# Designing a nanobody against RsbS

A phenylalanine on a helix, with a cluster of acidic side chains beside it, marks this site on RsbS, a negative regulator of sigma-B from Actinomycetes. All structures and binding effects here are computed by a model, so they are presumably sensible estimates but not measurements.

Target sequence: MVEVGGVLVATLGDELDDAEALAFQHDVAARVVRERVRGVLLDISALEVVDSFISKVIGDTASVVRVLGARVAVVGMRPAVAITLVELGLPLAGVTTALTLDHGMRALTRPGDGAGLPPVGDGAARGPGTP

Starting nanobody: QVQLQESGGGLVQAGGSLRLSCAASGTISNIERMGWYRQAPGKEREFVATIRVSGGKDYADSVKGRFTISRDNAKNTVYLQMNSLKPEDTAVYYCAVNLNFRSPDDDAFDYWGQGTQVTVSS

Backbone model:
Amino acid sequence: MVEVGGVLVATLGDELDDAEALAFQHDVAARVVRERVRGVLLDISALEVVDSFISKVIGDTASVVRVLGARVAVVGMRPAVAITLVELGLPLAGVTTALTLDHGMRALTRPGDGAGLPPVGDGAARGPGTP
Amino acid sequence: QVQLQESGGGLVQAGGSLRLSCAASGTISNIERMGWYRQAPGKEREFVATIRVSGGKDYADSVKGRFTISRDNAKNTVYLQMNSLKPEDTAVYYCAVNLNFRSPDDDAFDYWGQGTQVTVSS
Repeated sequence: MVEVGGVLVATLGDELDDAEALAFQHDVAARVVRERVRGVLLDISALEVVDSFISKVIGDTASVVRVLGARVAVVGMRPAVAITLVELGLPLAGVTTALTLDHGMRALTRPGDGAGLPPVGDGAARGPGTP
Repeated sequence: QVQLQESGGGLVQAGGSLRLSCAASGTISNIERMGWYRQAPGKEREFVATIRVSGGKDYADSVKGRFTISRDNAKNTVYLQMNSLKPEDTAVYYCAVNLNFRSPDDDAFDYWGQGTQVTVSS
């Protein structure tokens, strides 16, 4: 995982076993708190196929990041993966998505757009905001 | 309904290799997880390996590094490559599948094969 401009870029690897997939979720959450990042980009471009387990890990990771007070976007989703998520009933509701890492980065770092980044110690990160 | 057909069992000397196959057929929309279990005479059935449709693999410690699980999603077939076989690997090997999402802590399988015998002589 790499931090750029206060945004954590976390890449979900292909063919992770159950323990590795759950460890990814915990590692992202720990890094968000430790480094006090303002946003997370979940890069899933390595995934060719998803199943219900991996789909749940992606969604839960995004939800954990939001509960911790950071913004989140999923980037690099392949068309076949998107179709599978819809078919499984796991469309990542409430999660910002972007076609490219650059678009995701811009979506998370724009001032006053898309629920501006939380100030330290301010409950506004959990209140009404963008979208 | 799903039917499972195992093949590839047999007799082999210690240190040898075998490759098991299990084809799933019938009314199949999605097989989330496929796996192998084994049961030696007088013992309880034990986990060997599983693989998710996305390619994530899990192994029992006793076979890790010697056995490799794989699957062909287009054929609904799971394979178990068994190398460096030991007499302790002697058992009936069962194929199992789950069609639906299961939590990581739920090892229950929806369908089971009839099993194939693997015998490793010393």

Numbering runs sequentially along each chain, not by an antibody scheme. Initially, binder R52 in CDR2 pairs with target D18 and D51, while binder F101 and P104 in CDR3 rest against target F53. Each variant is made from and compared with the reference, the best design so far.

## 1. S54->I/F101->N

S54->I/F101->N scores far below the starting design. In the reference, binder S54 hydrogen-bonds to target D51 and lies against V50, and binder F101 covers target S52, F53 and K56. Isoleucine has no hydroxyl and asparagine no ring, so either change could be responsible. The variant cannot be placed reliably on the target and is dropped.

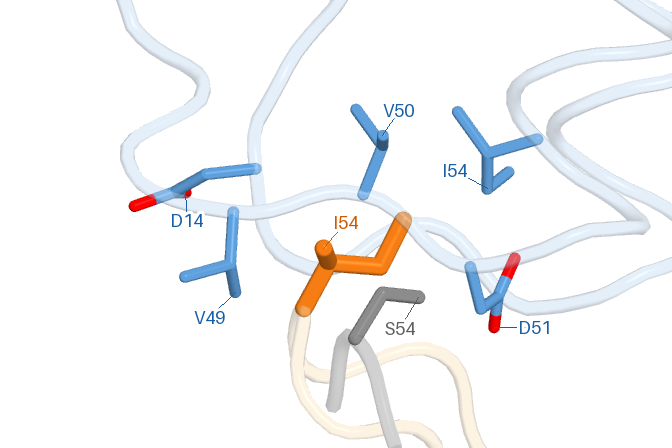
Binder S54->I, with the old side chain in gray, the new one in orange, and target residues including V49, V50 and D51 in blue. The close-ups each come from a single predicted structure, whose polar contacts are dashed; the text follows the consensus of the predictions, so the two can differ.

## 2. R52->S/K57->L

With R52->S/K57->L, computed binding goes down sharply. Besides its salt bridges, binder R52 hydrogen-bonds to the backbone of target L16 and lies against target D51, F53 and I54. Binder K57 pairs with target E15. Removing these positive charges from an acidic site probably explains why no dependable binding mode emerges. Neither change is kept.

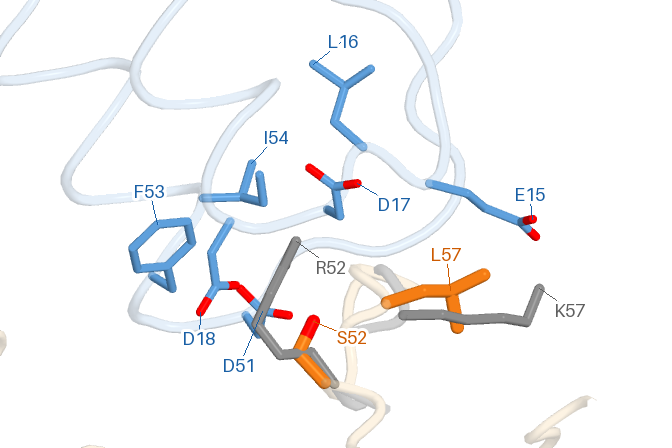
R52->S/K57->L overlaid on the reference pose, with target E15, D18, D51 and F53.

## 3. R52->P/D58->L

R52->P/D58->L is strongly disfavored by the calculation. Binder D58 sits near the like charges of target D17 and D18, so neutralizing it could help. Proline, however, cannot make arginine's contacts and may distort CDR2, which plausibly outweighs any relief. The variant's position is uncertain, and the reference stands.

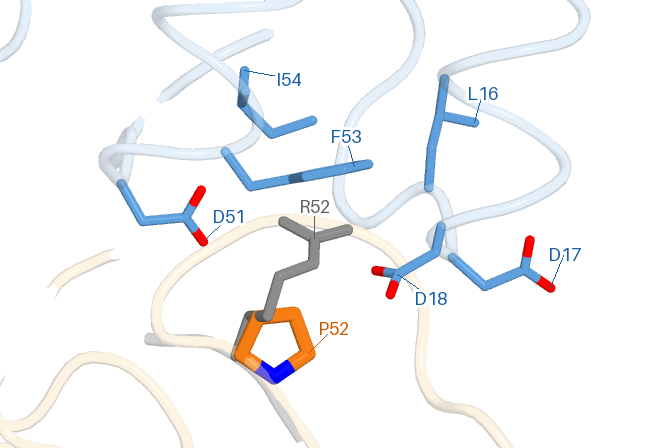
R52->P overlaid on the reference pose, with target L16, D18, D51 and F53.

## 4. G55->S

G55->S reduces predicted binding. Binder G55 only grazes target E15, whereas serine rests against it. That added contact does not explain the loss; perhaps the CDR2 turn needs backbone angles that glycine adopts more easily. Glycine stays.

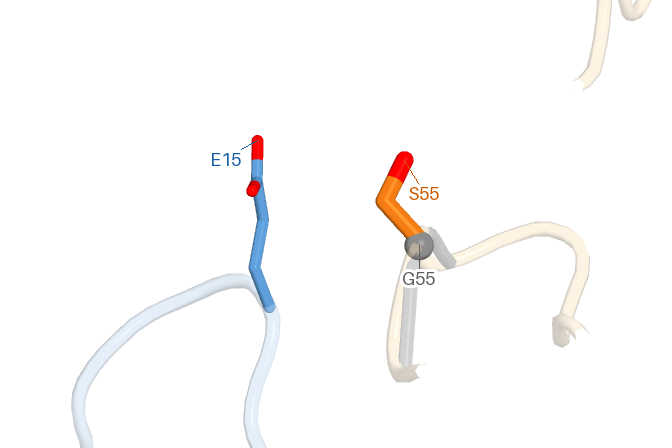
G55->S beside target E15.

## 5. S54->H/G56->Y

S54->H/G56->Y is predicted to destabilize the complex severely. Binder S54 sits against target V50 and D51, and binder G56 skims target E15, L16 and D17. Bulky rings may not fit so close to these loops, though there is no trustworthy structure of the variant to confirm it. The starting design remains the reference.

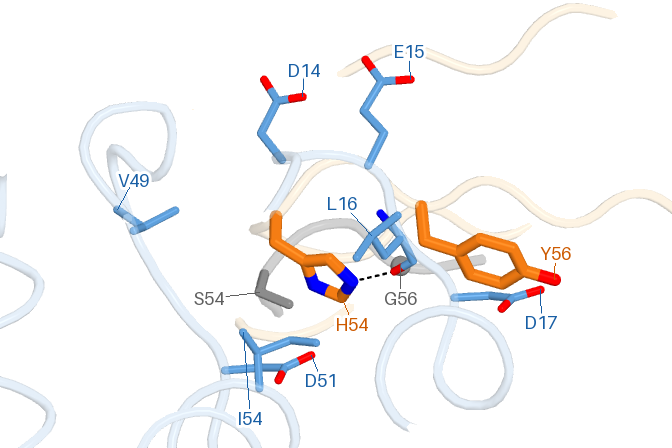
S54->H/G56->Y near target E15, L16, D17 and D51.

## 6. S103->G

Predicted binding is improved by S103->G. Binder S103 has no lasting target contact, and glycine merely brushes target F53. The neighbors shift more: binder F101 gives up contact with target S52 but gains a backbone-to-backbone hydrogen bond with target F53, and binder P104 reaches target D18. Glycine's flexibility seems to let CDR3 settle into a better fit. This variant becomes the reference.

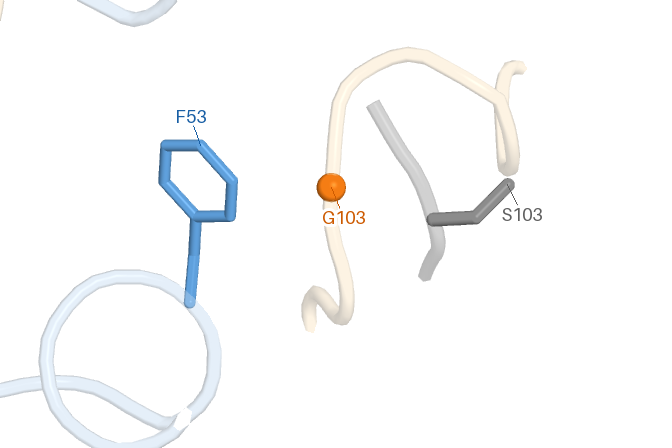
S103->G beside target F53.

## 7. F101->Y

F101->Y scores above the reference. The binder's ring still lies against target D18 and F53, and the backbone hydrogen bond to F53 persists. The new hydroxyl adds a hydrogen bond to target D18, the likely source of the gain. Tyrosine suits a spot where an aromatic surface adjoins a carboxylate, and it is carried forward.

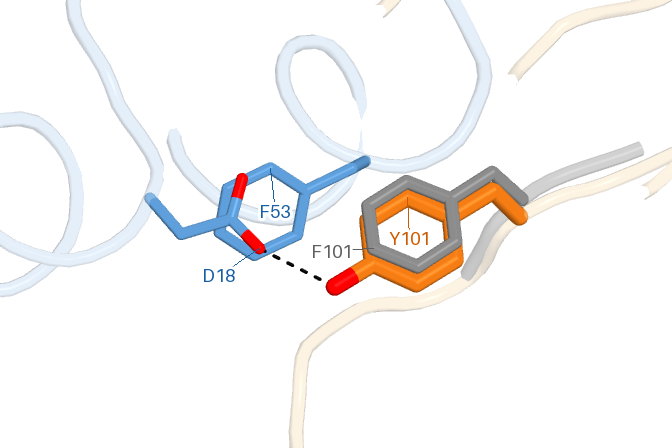
F101->Y with target D18 and F53.

## 8. Y101->N

Y101->N greatly reduces predicted binding. Locally, asparagine looks well connected: it hydrogen-bonds to target D18 and D51 and retains the contacts with target F53. But binder R52 loses its salt bridge and packing with target D51, along with its hydrogen bond to the target L16 backbone. Asparagine may compete with the arginine for D51 while burying less surface than a ring. A new hydrogen bond can come at a neighbor's expense, and tyrosine is retained.

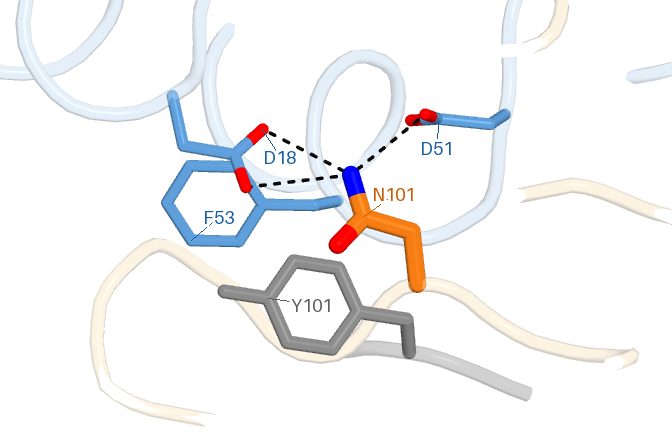
Y101->N with target D18, D51 and F53.

## 9. G103->T

Computed binding goes down with G103->T. Threonine loses glycine's light touch on target F53, and binder Y101 no longer bonds to or rests on target D18. Binder R33 gains a salt bridge to D18, but binder E32 trades packing on target D51 for an unfavorable approach of like charges. Since serine also scores below glycine, a side chain here probably hinders the loop's preferred shape. G103 stays.

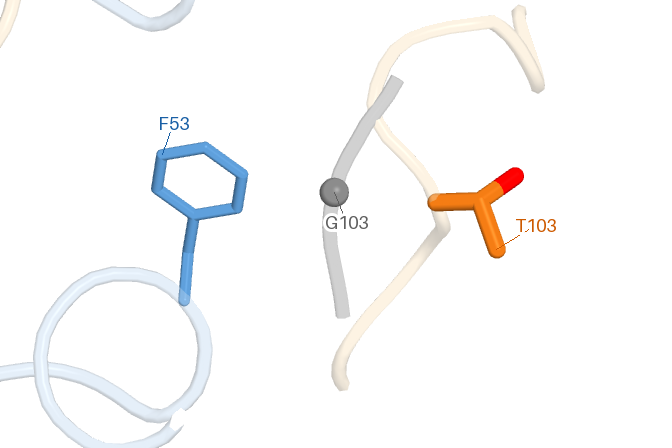
G103->T beside target F53.

## 10. N30->R/R102->N

N30->R/R102->N is favored by the calculation. In CDR1, binder N30 makes no stable contact, while the longer arginine hydrogen-bonds to the backbone of target V50. Binder position 102 stays peripheral, grazing target F53 and K56 and now S52 too. Binder S54 loses its backbone hydrogen bond to target D51. The gain could reflect the new CDR1 contact, less positive charge near target K56, or both. Both changes enter the reference.

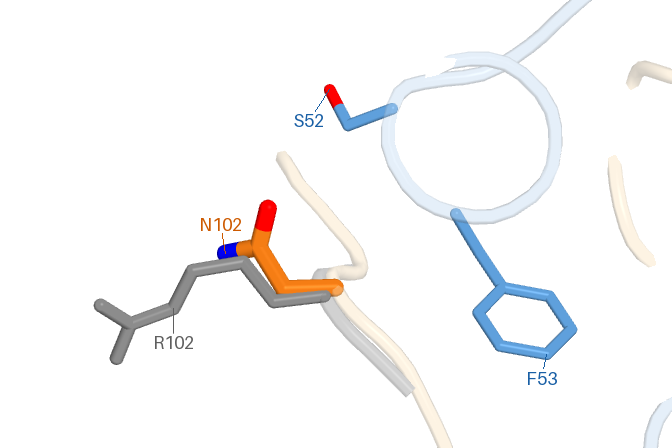
R102->N with target S52 and F53.

## 11. K57->Y/Y101->E

K57->Y/Y101->E scores far below the reference. By now binder K57 only brushes target D17, whereas binder Y101 engages target D18 and F53. Glutamate would remove the ring and put a negative charge beside D18, making it the likelier cause, but the changes are not separated and no reliable complex is predicted. Both are discarded.

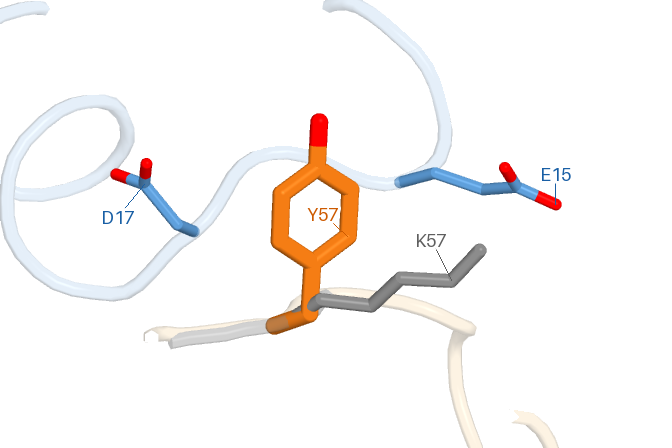
K57->Y overlaid on the reference pose, with target E15 and D17.

## 12. R30->N/L99->K

R30->N/L99->K is predicted to destabilize the complex. Restoring asparagine removes the hydrogen bond to the target V50 backbone, although binder S54 regains its backbone bond to target D51. Neither leucine nor lysine at binder position 99 holds a target contact. The result is consistent with a useful role for R30, but lysine could also disturb CDR3 indirectly. The reference is unchanged.

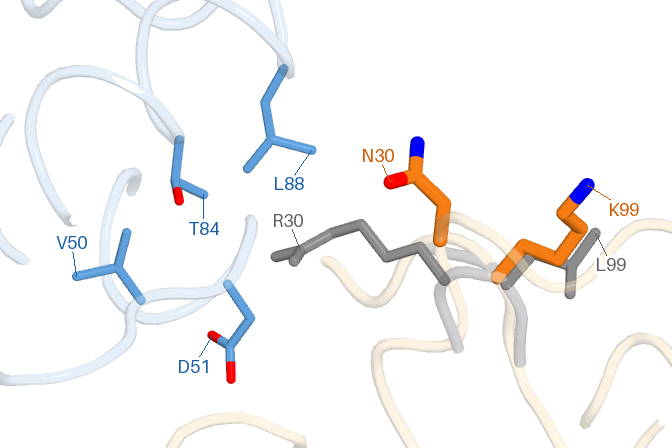
R30->N/L99->K with target V50, D51, T84 and L88.

## 13. R30->K/Y101->P

The calculation strongly disfavors R30->K/Y101->P. Lysine keeps the charge of binder R30 but may not reproduce its bond to target V50. Proline lacks both the phenol that meets target D18 and F53 and a backbone NH, which could compromise backbone pairing with F53. These remain inferences, since the variant finds no clear binding mode. It is set aside.

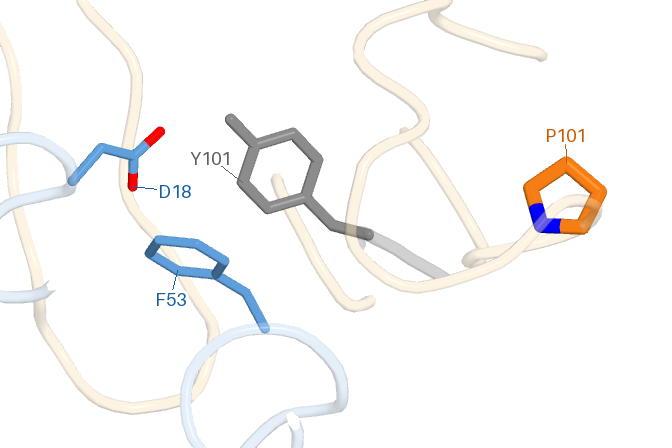
Y101->P overlaid on the reference pose, with target D18 and F53.

## 14. R52->K

With R52->K, computed binding goes down steeply. Lysine retains the salt bridge to target D18 but loses arginine's contacts with target L16, D51, F53 and I54. Binder S54 also loses its packing on target V50 and its hydrogen bond to D51. Charge alone appears insufficient: arginine's broad, flat guanidinium can span several partners in a way that lysine's amine cannot. R52 is kept.

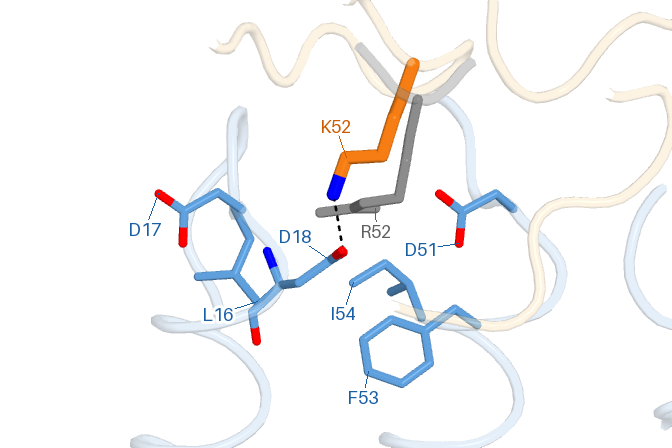
R52->K with target L16, D18, D51, F53 and I54.

## 15. V53->I/D58->N

V53->I/D58->N is predicted to stabilize the complex. Binder I53 lies against target V49 and D51, as valine does. Binder N58 removes the charge that faced target D17 and D18, and hydrogen-bonds to both the backbone and side chain of D18. Turning repulsion into hydrogen bonding is the more evident explanation, though the larger isoleucine may contribute. Both changes are kept.

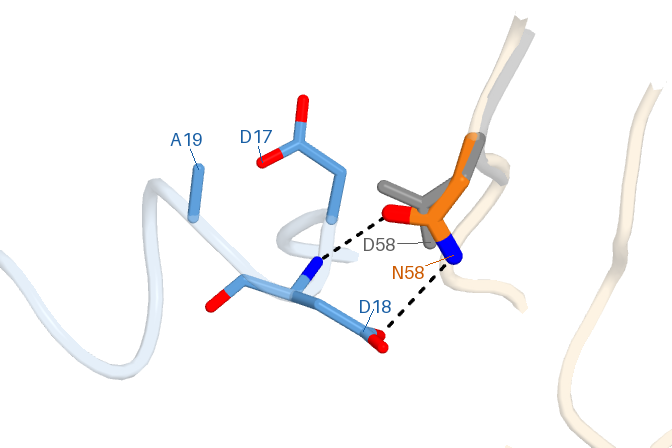
D58->N with target D17, D18 and A19.

## The final design

Variant 15 is the best overall: QVQLQESGGGLVQAGGSLRLSCAASGTISRIERMGWYRQAPGKEREFVATIRISGGKNYADSVKGRFTISRDNAKNTVYLQMNSLKPEDTAVYYCAVNLNYNGPDDDAFDYWGQGTQVTVSS

It carries N30->R/V53->I/D58->N/F101->Y/R102->N/S103->G, scores far above the start and has a confidently predicted interface.

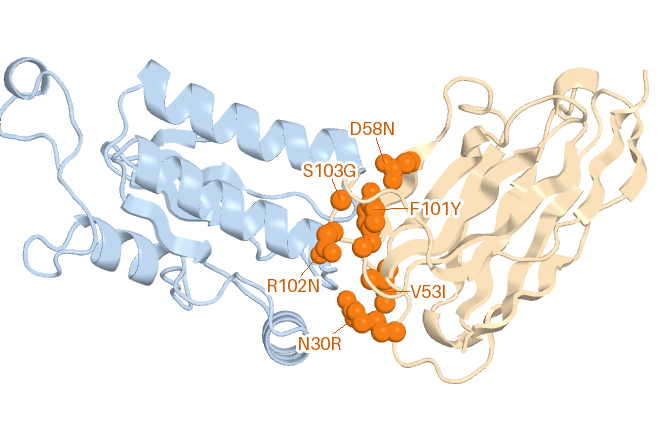
The final complex, with the target in pale blue, the binder in pale orange and side chains that differ from the start as orange spheres.

## What this target wants

The predictions favor a binder built around target D18, D51 and F53. Arginine at binder position 52 spans the aspartates, and tyrosine at 101 lies on the phenylalanine while hydrogen-bonding to D18. Glycine is preferred at binder positions 55 and 103, probably for loop shape. Binder E32 and P104, never varied, add contacts around target S52 and F53.

Evidence from paired changes is less certain. It points to arginine at binder position 30, reaching target V50 and L88, an aliphatic side chain at 53, a small hydroxyl-bearing one at 54, and a neutral hydrogen-bond donor at 58.

The predictions argue against replacing binder R52, even with lysine, or removing the ring at 101. More tentatively, they disfavor bulk at binder positions 54 and 56, acidic side chains facing target D17 and D18, and new polar contacts that draw target D51 away from binder R52.